The target is a ferrous iron transporter FeoA-like domain-containing protein from Methanosarcinaceae.

Target sequence: MIAENSHLSLNPSLKTTTLSSMEPKKAGKISHLETKNTGILQKLIAMGILPGMPVTLLRRSPSYLFEVDQTRYAVDREIANHIYVSY

Starting nanobody, numbered sequentially along the chain: QLQLVESGGGLVQAGGSLRLSCTASGFSGVMGWFRQGPGKEREFVASIIWEIGTTYYADSVKGRFTISRDNAKNTLYLQMNSLKSEDTAVYYCAASDTIRVPLNPFPSNYDYWGKGTRVTVSS

Modelled complex:
């Protein structure tokens, strides 16, 4: 469920930011999730939001609309702050 | 202040088993085991989310080692079976209040460290 193969990182010079700060309509990749809240963690995993998956932020308002691997999600800033992306 | 105290290290024959313990009081977050062999960098062994029990293992120990915890005793365990000479190391307990996915596989993910317990596997 949470297990990932961390030795396969291929992009050491990529810019990393939270989803909430991602530039709209740019393609990125989820680098990691980070939280102190197990409830948020479990929600993100259940939604299929996992490291290594491609991500595009579509808009920031009224909520964060983004696409991960052909599925669209809308979340508030609190959730978006726990998803880290590289591009 | 969180203090981590490891115990259970010792000398064991190859193929044998040993259980390490790490006591910590009142903790929630991620706990993990790391090890450092002679002349080597500190290496990830296993991690667990304290609250929900989800685990993550280094490939080199999968199927042989089991991380677990006992909430009533505030104790983290590492059950080590089918021990090999390459498992010889000082084993460290570590803790972080921040959960990452992948589950905290790097030493820099941890803020609290025990002093270590030595495991020697003889042939």
């Amino acid at each position: 469920m949470i297990a990932e193969n961390s030795h396969l990182s291929l992009n050491p010079s990529l810019k990393t930011t939270t989803l909430s700060s991602m530039e709209p309509k740019k393609a990125g990749k989820i680098s990691h999730l980070e939280t102190k809240n197990t409830g948020i963690l479990q929600k993100l995993i259940a939604m299929g939001i996992l490291p290594g998956m491609p991500v595009t932020l579509l808009r920031r308002s009224p909520s964060y609309l983004f696409e991960v691997d052909q599925t669209r999600y809308a979340v508030d800033r609190e959730i978006a702050n726990h998803i880290y992306v590289s591009y | 202040q969180l203090q981590l105290v490891e115990s259970g290290g010792g000398l064991v024959q190859a193929g044998g088993s040993l259980r390490l313990s790490c006591t910590a009081s009142g903790f929630s977050g991620v706990m993990g085991w790391f090890r450092q062999g002679p002349g080597k960098e500190r290496e990830f062994v296993a991690s667990i989310i304290w609250e929900i029990g989800t685990t993550y293992y280094a490939d080199s120990v999968k199927g042989r080692f089991t991380i677990s915890r006992d909430n009533a005793k505030n104790t983290l365990y590492l059950q080590m079976n089918s021990l090999k000479s390459e498992d010889t190391a000082v084993y460290y307990c570590a803790a972080s209040d921040t959960i990452r996915v992948p589950l905290n596989p790097f030493p820099s993910n941890y803020d609290y460290w025990g002093k270590g317990t030595r495991v020697t596997v003889s042939s």

All structures and effects reported here come from a model's predictions of the interface, not from measurement.

Trial 1 swaps I to L at position 99 of the binder, and the variant is predicted to lose much of its affinity. Both residues make a backbone hydrogen bond with target T35. Leucine adds contact with target T38 and L41, but the pose shifts and binder V101 stops packing against target L33. Isoleucine's branch next to the backbone may better suit this strand-like pairing.

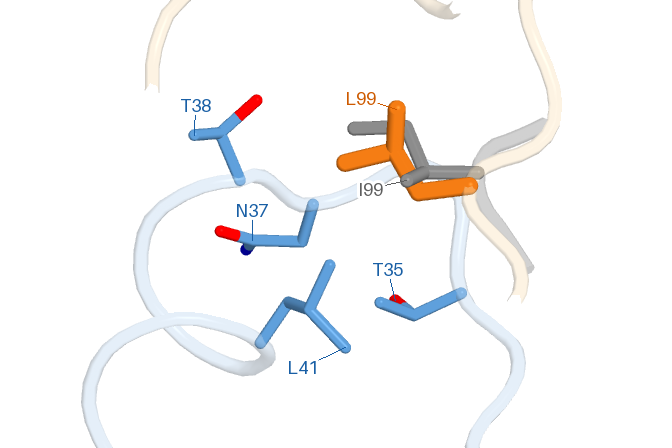
I to L at position 99, with the old side chain gray, the new one orange, and target T35, N37, T38 and L41 blue. The close-ups each come from a single predicted structure, whose polar contacts are dashed; the text counts only contacts that most of the models share.

In trial 2, Y to D at position 56 is predicted to leave binding about unchanged. Neither residue keeps steady contact with the target, which probably explains the tolerance, although some packing rearranges elsewhere. The starting design remains the parent sequence, on which the next swap is made.

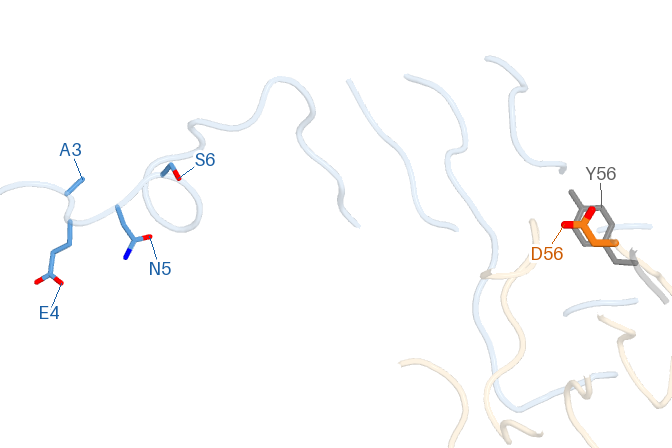
Y to D at position 56, with target A3, E4, N5 and S6.

Trial 3, I to V at position 99, likely ties with the parent sequence on predicted binding and is not kept. Valine preserves the backbone bond to target T35 and touches target L41. It shares isoleucine's beta branch, supporting the idea that shape matters here. The pose again shifts and binder V101 loses its packing against target L33, so those changes alone cannot explain leucine's penalty.

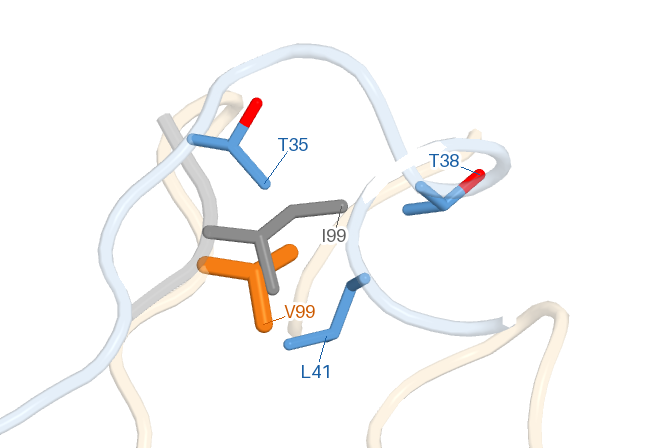
I to V at position 99, with target T35, T38 and L41.

Trial 4 swaps Y to W at position 56, and the computed verdict is neutral for binding. The larger ring finds no lasting partner either. Binder P102 gains contact with target H32 without evident benefit, and the parent sequence stays.

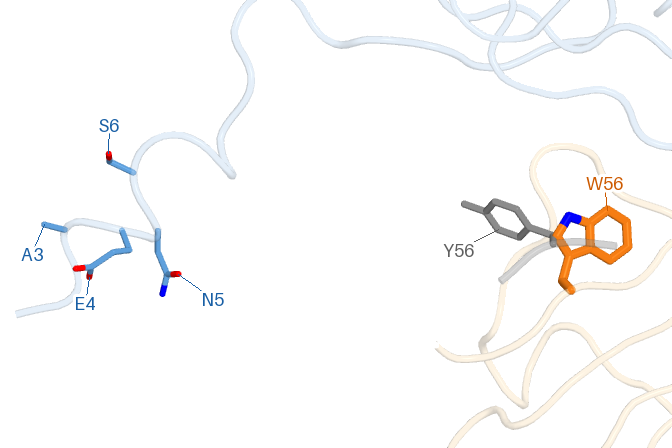
Y to W at position 56, with target A3, E4, N5 and S6.

Trial 5 combines Y to R at position 56 with P to H at position 102, and is expected to bind about as well as the parent sequence. Position 56 remains unengaged, while position 102 trades target P51 for H32. In the shifted pose, binder R100 and V101 give up some packing. Neither swap is kept.

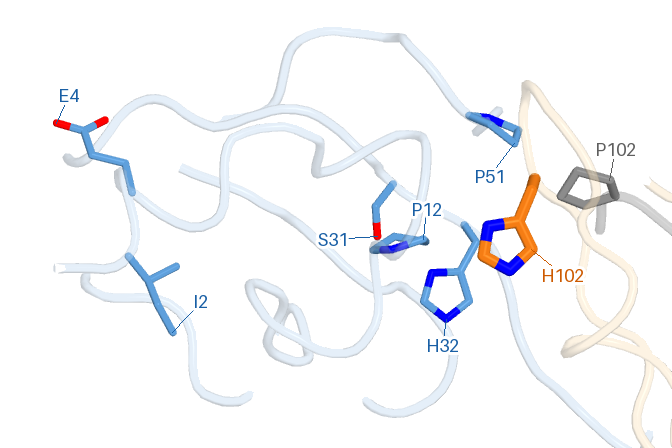
P to H at position 102, with target residues including S31, H32 and P51.

With R to Y at position 100 in trial 6, predicted binding deteriorates sharply. Arginine lies against target H32 and E34 and forms a salt bridge with E34. Neutral tyrosine cannot supply that charge pair, a plausible cause of the loss, though the variant is placed too uncertainly to read its contacts.

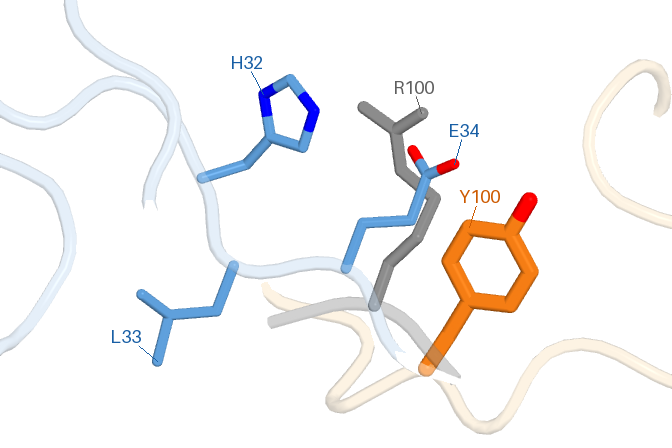
R to Y at position 100, laid onto the parent's pose, with target H32, L33 and E34.

Trial 7 pairs I to L at position 99 with P to R at position 102, and the variant is predicted to lose a great deal of affinity. The original residues hold target T35 and P51, respectively, whereas the variant has no reliable placement. Leucine was already costly alone, so the arginine cannot be judged.

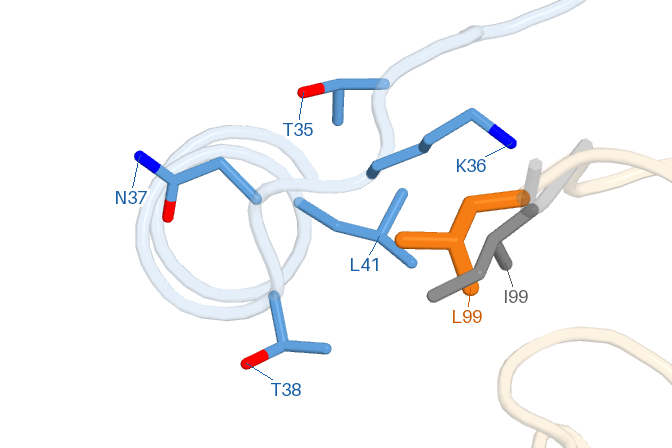
I to L at position 99, with target T35, K36, N37, T38 and L41.

In trial 8, V to H at position 101 is predicted to weaken binding greatly. Valine pairs its backbone with target L33 and nestles among target L33, L41 and P51. With histidine the binder sits differently, and the ring only grazes target S31, P51 and G52. A rigid, polar ring appears ill suited to this hydrophobic patch.

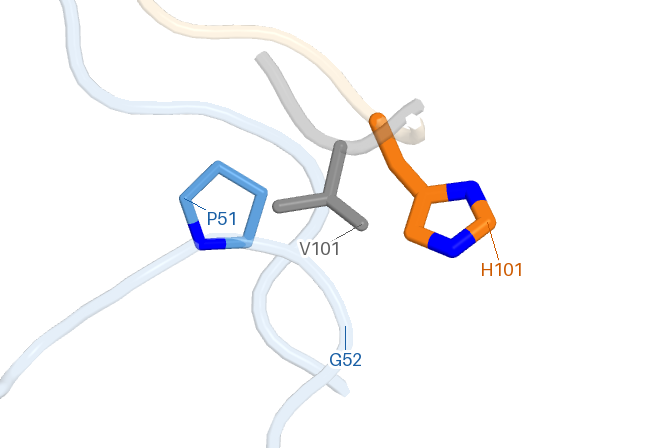
V to H at position 101, the old binder laid onto the new pose, with target P51 and G52.

Trial 9, P to G at position 102 together with N to E at position 104, likely beats the parent sequence on predicted binding. Proline rests on target P51, while glycine only brushes target S31, H32 and P51. Position 104 has no steady contact before or after. As the pose shifts, binder L103 takes over from binder R100 against target H32, and binder V101 loses its packing against target L33. Glycine may let the loop settle more comfortably, but neither swap is tested alone. Both enter the parent sequence.

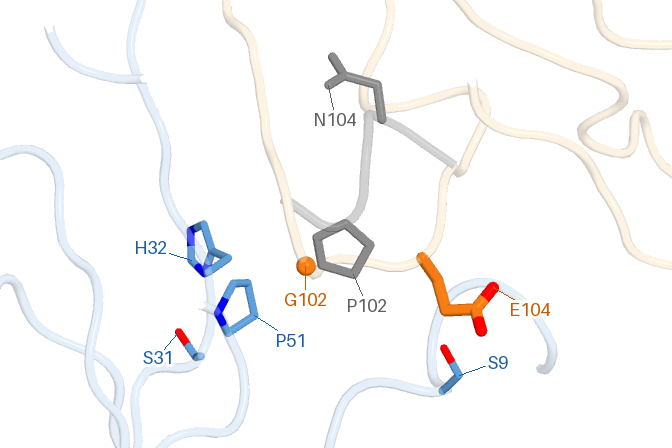
P to G at position 102 and N to E at position 104, the old binder laid onto the new pose, with target S9, S31, H32 and P51.

Trial 10 swaps R to L at position 100, and the computed verdict is destabilizing for binding. In a shifted pose, leucine still touches target E34 and also reaches H32, but the salt bridge is gone. Nonpolar contact apparently does not make up for the missing charge.

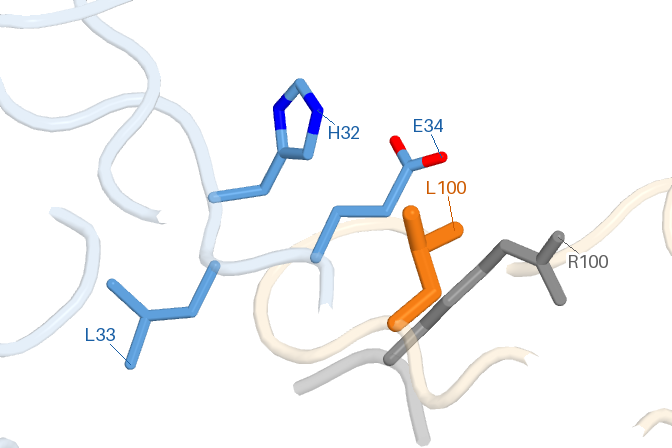
R to L at position 100, with target H32, L33 and E34.

Trial 11 combines E to Q at position 51 with G to W at position 102, and is expected to bind far worse than the parent sequence. Binder E51 hydrogen bonds to target T38 in the parent, and G102 skims the surface near target H32. The variant yields no trustworthy arrangement. Tryptophan may crowd the loop, or the lost charge may matter, and this pair cannot separate the two.

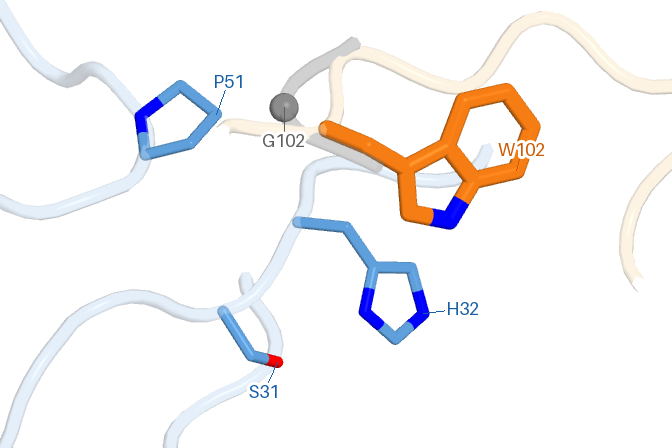
G to W at position 102, with target S31, H32 and P51.

With E to R at position 51 and R to F at position 100 in trial 12, modelled binding deteriorates severely. The hydrogen bond to target T38 and the salt bridge to target E34 both disappear. The binder docks differently, with R51 bonding to the backbone of target M47 and F100 lying against target A74. Removing both polar anchors plausibly unseats it.

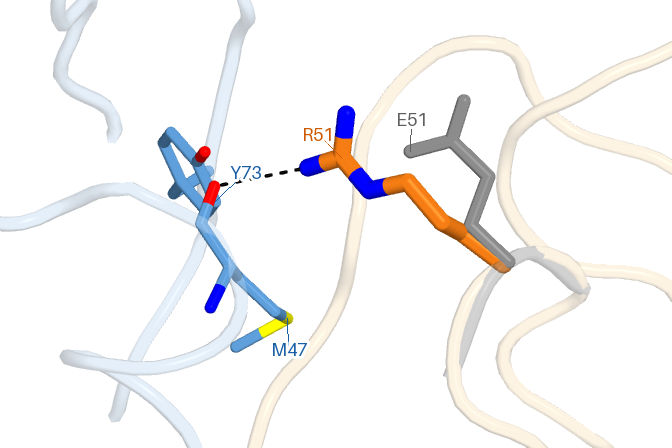
E to R at position 51, the old binder laid onto the new pose, with target M47 and Y73.

Trial 13 swaps R to P at position 100, and the variant is predicted to lose affinity heavily. The binder takes another pose, where proline touches target H32 and the hold on E34 is lost. Beyond removing the charge, proline may distort the backbone between binder positions 99 and 101, which both pair with the target strand. That could explain why it fares worse than leucine.

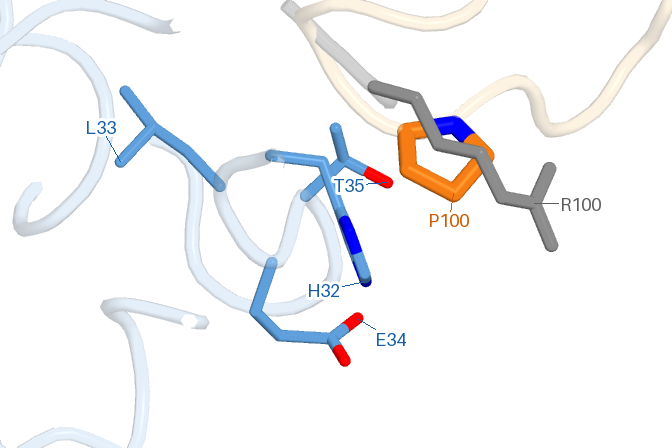
R to P at position 100, with target H32, L33, E34 and T35.

In trial 14, I to E at position 99 with R to M at position 100 is predicted to weaken binding drastically. In the current parent, I99 bonds to target T35 and leans on target L41, while R100 pairs with target E34. The variant cannot be placed with confidence. An acid facing leucine and a lost positive charge could both contribute.

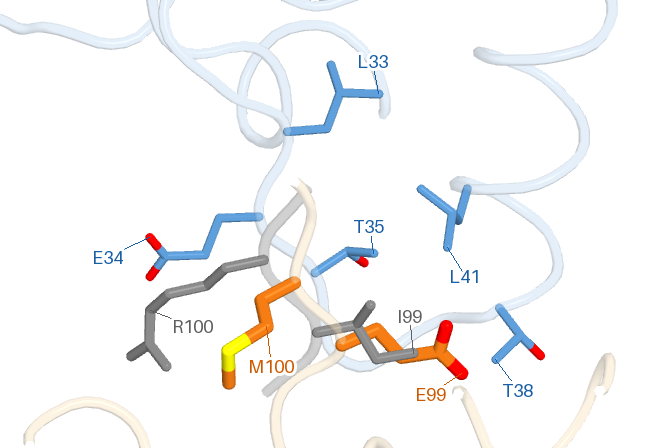
I to E at position 99 and R to M at position 100, laid onto the parent's pose, with target residues including E34, T35 and L41.

Trial 15, I to L at position 99 with L to V at position 103, likely loses to the parent sequence on predicted binding. Leucine keeps the contacts with target T35 and L41 and adds T38, and valine still meets target H32. The contacts do not explain the loss, though it agrees with the earlier results for leucine at position 99.

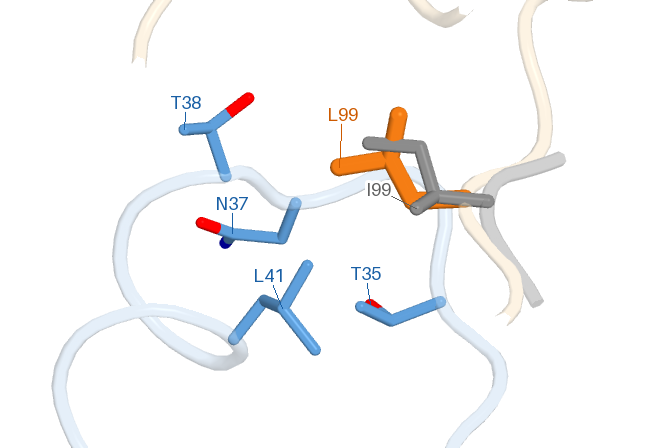
I to L at position 99, with target T35, N37, T38 and L41.

Trial 16 swaps G to K at position 29, and the computed verdict is stabilizing for binding. Glycine has no lasting contact, whereas lysine reaches from the binder's first antigen-binding loop to hydrogen bond with the backbone of target K36. The pose shifts, and binder I99 gains contact with target T38. The long donor side chain probably adds an anchor, and K29 joins the parent sequence.

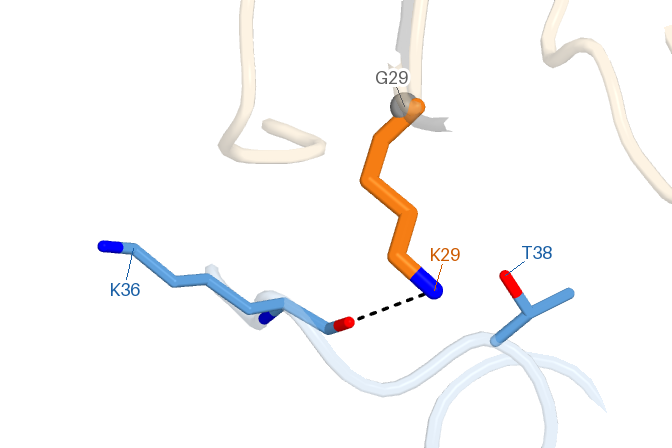
G to K at position 29, with target K36 and T38.

Trial 17 combines T to Y at position 98 with R to Y at position 100, and is expected to bind much worse than the parent sequence. Both original residues touch target E34, with arginine providing the salt bridge. No dependable pose emerges for the variant. Tyrosine at position 100 was damaging alone, so this says little about position 98.

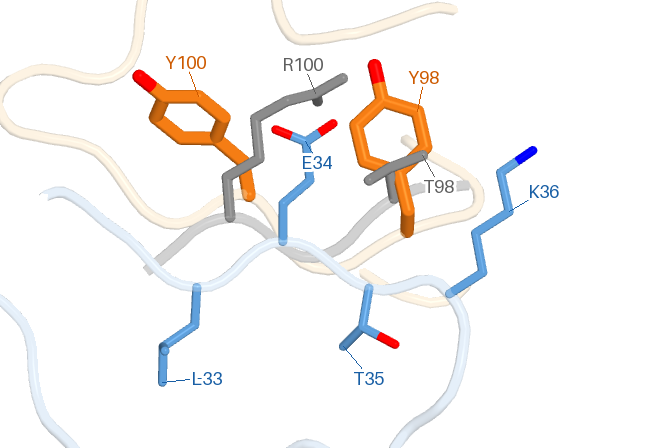
T to Y at position 98 and R to Y at position 100, laid onto the parent's pose, with target L33, E34, T35 and K36.

With V to M at position 101 in trial 18, predicted binding improves. Methionine keeps the backbone bond to target L33 and the contacts with target L41 and P51, and adds packing against target L33 and I45. Binder L103 and F106 also gain contact with target P12. A longer, flexible, nonpolar side chain seems to fill the patch better than valine, without histidine's polarity and rigidity. The swap is kept.

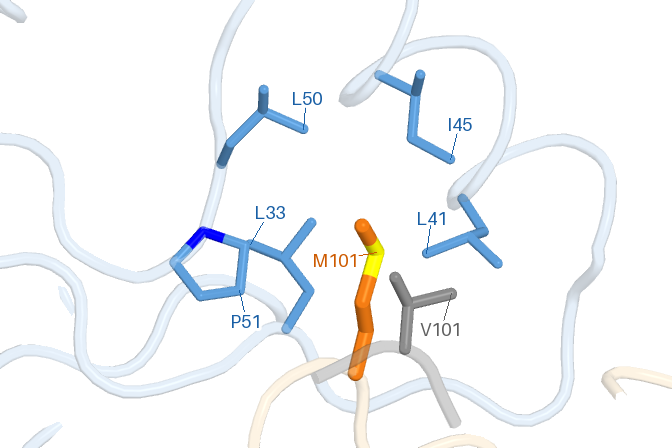
V to M at position 101, with target L33, L41, I45, L50 and P51.

The best design overall carries G to K at position 29, V to M at position 101, P to G at position 102 and N to E at position 104. It is predicted to bind far better than the start, with a confidently modelled interface.

Final sequence: QLQLVESGGGLVQAGGSLRLSCTASGFSKVMGWFRQGPGKEREFVASIIWEIGTTYYADSVKGRFTISRDNAKNTLYLQMNSLKSEDTAVYYCAASDTIRMGLEPFPSNYDYWGKGTRVTVSS

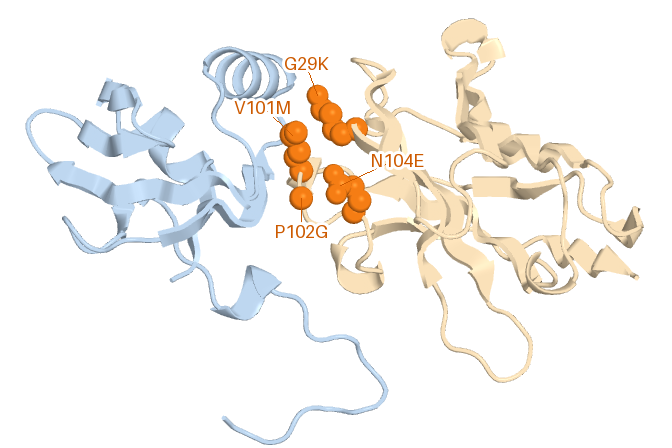
The whole final complex, target pale blue and binder pale orange, with side chains that differ from the start as orange spheres.

The predictions favor a binder whose positions 99 to 101 run along the target strand, making backbone hydrogen bonds to target T35 and L33. Position 99 does best with a beta-branched hydrophobic residue, I or V, beside target L41. Position 100 favors arginine, paired with target E34. Position 101 favors a flexible nonpolar side chain, with methionine covering target L33, L41, I45 and P51.

Around this core, the favored design has hydrogen bonds from binder K29 to the backbone of target K36 and from binder E51 to target T38. Binder I52 rests against target T38 and Q42, and binder L103 against target P12 and H32. Binder F106 covers target L10 to P12, while binder S108 and N109 hydrogen bond to target N11, though these binder positions are untested. Binder G102 and E104 are supported only as a pair, and position 56 shows no preference among the residues tried.

The predictions argue against leucine at binder position 99, histidine at 101 and every uncharged residue tried at 100. Replacing binder E51, or placing R or W at 102, also warrants caution, although those losses appear only alongside other swaps.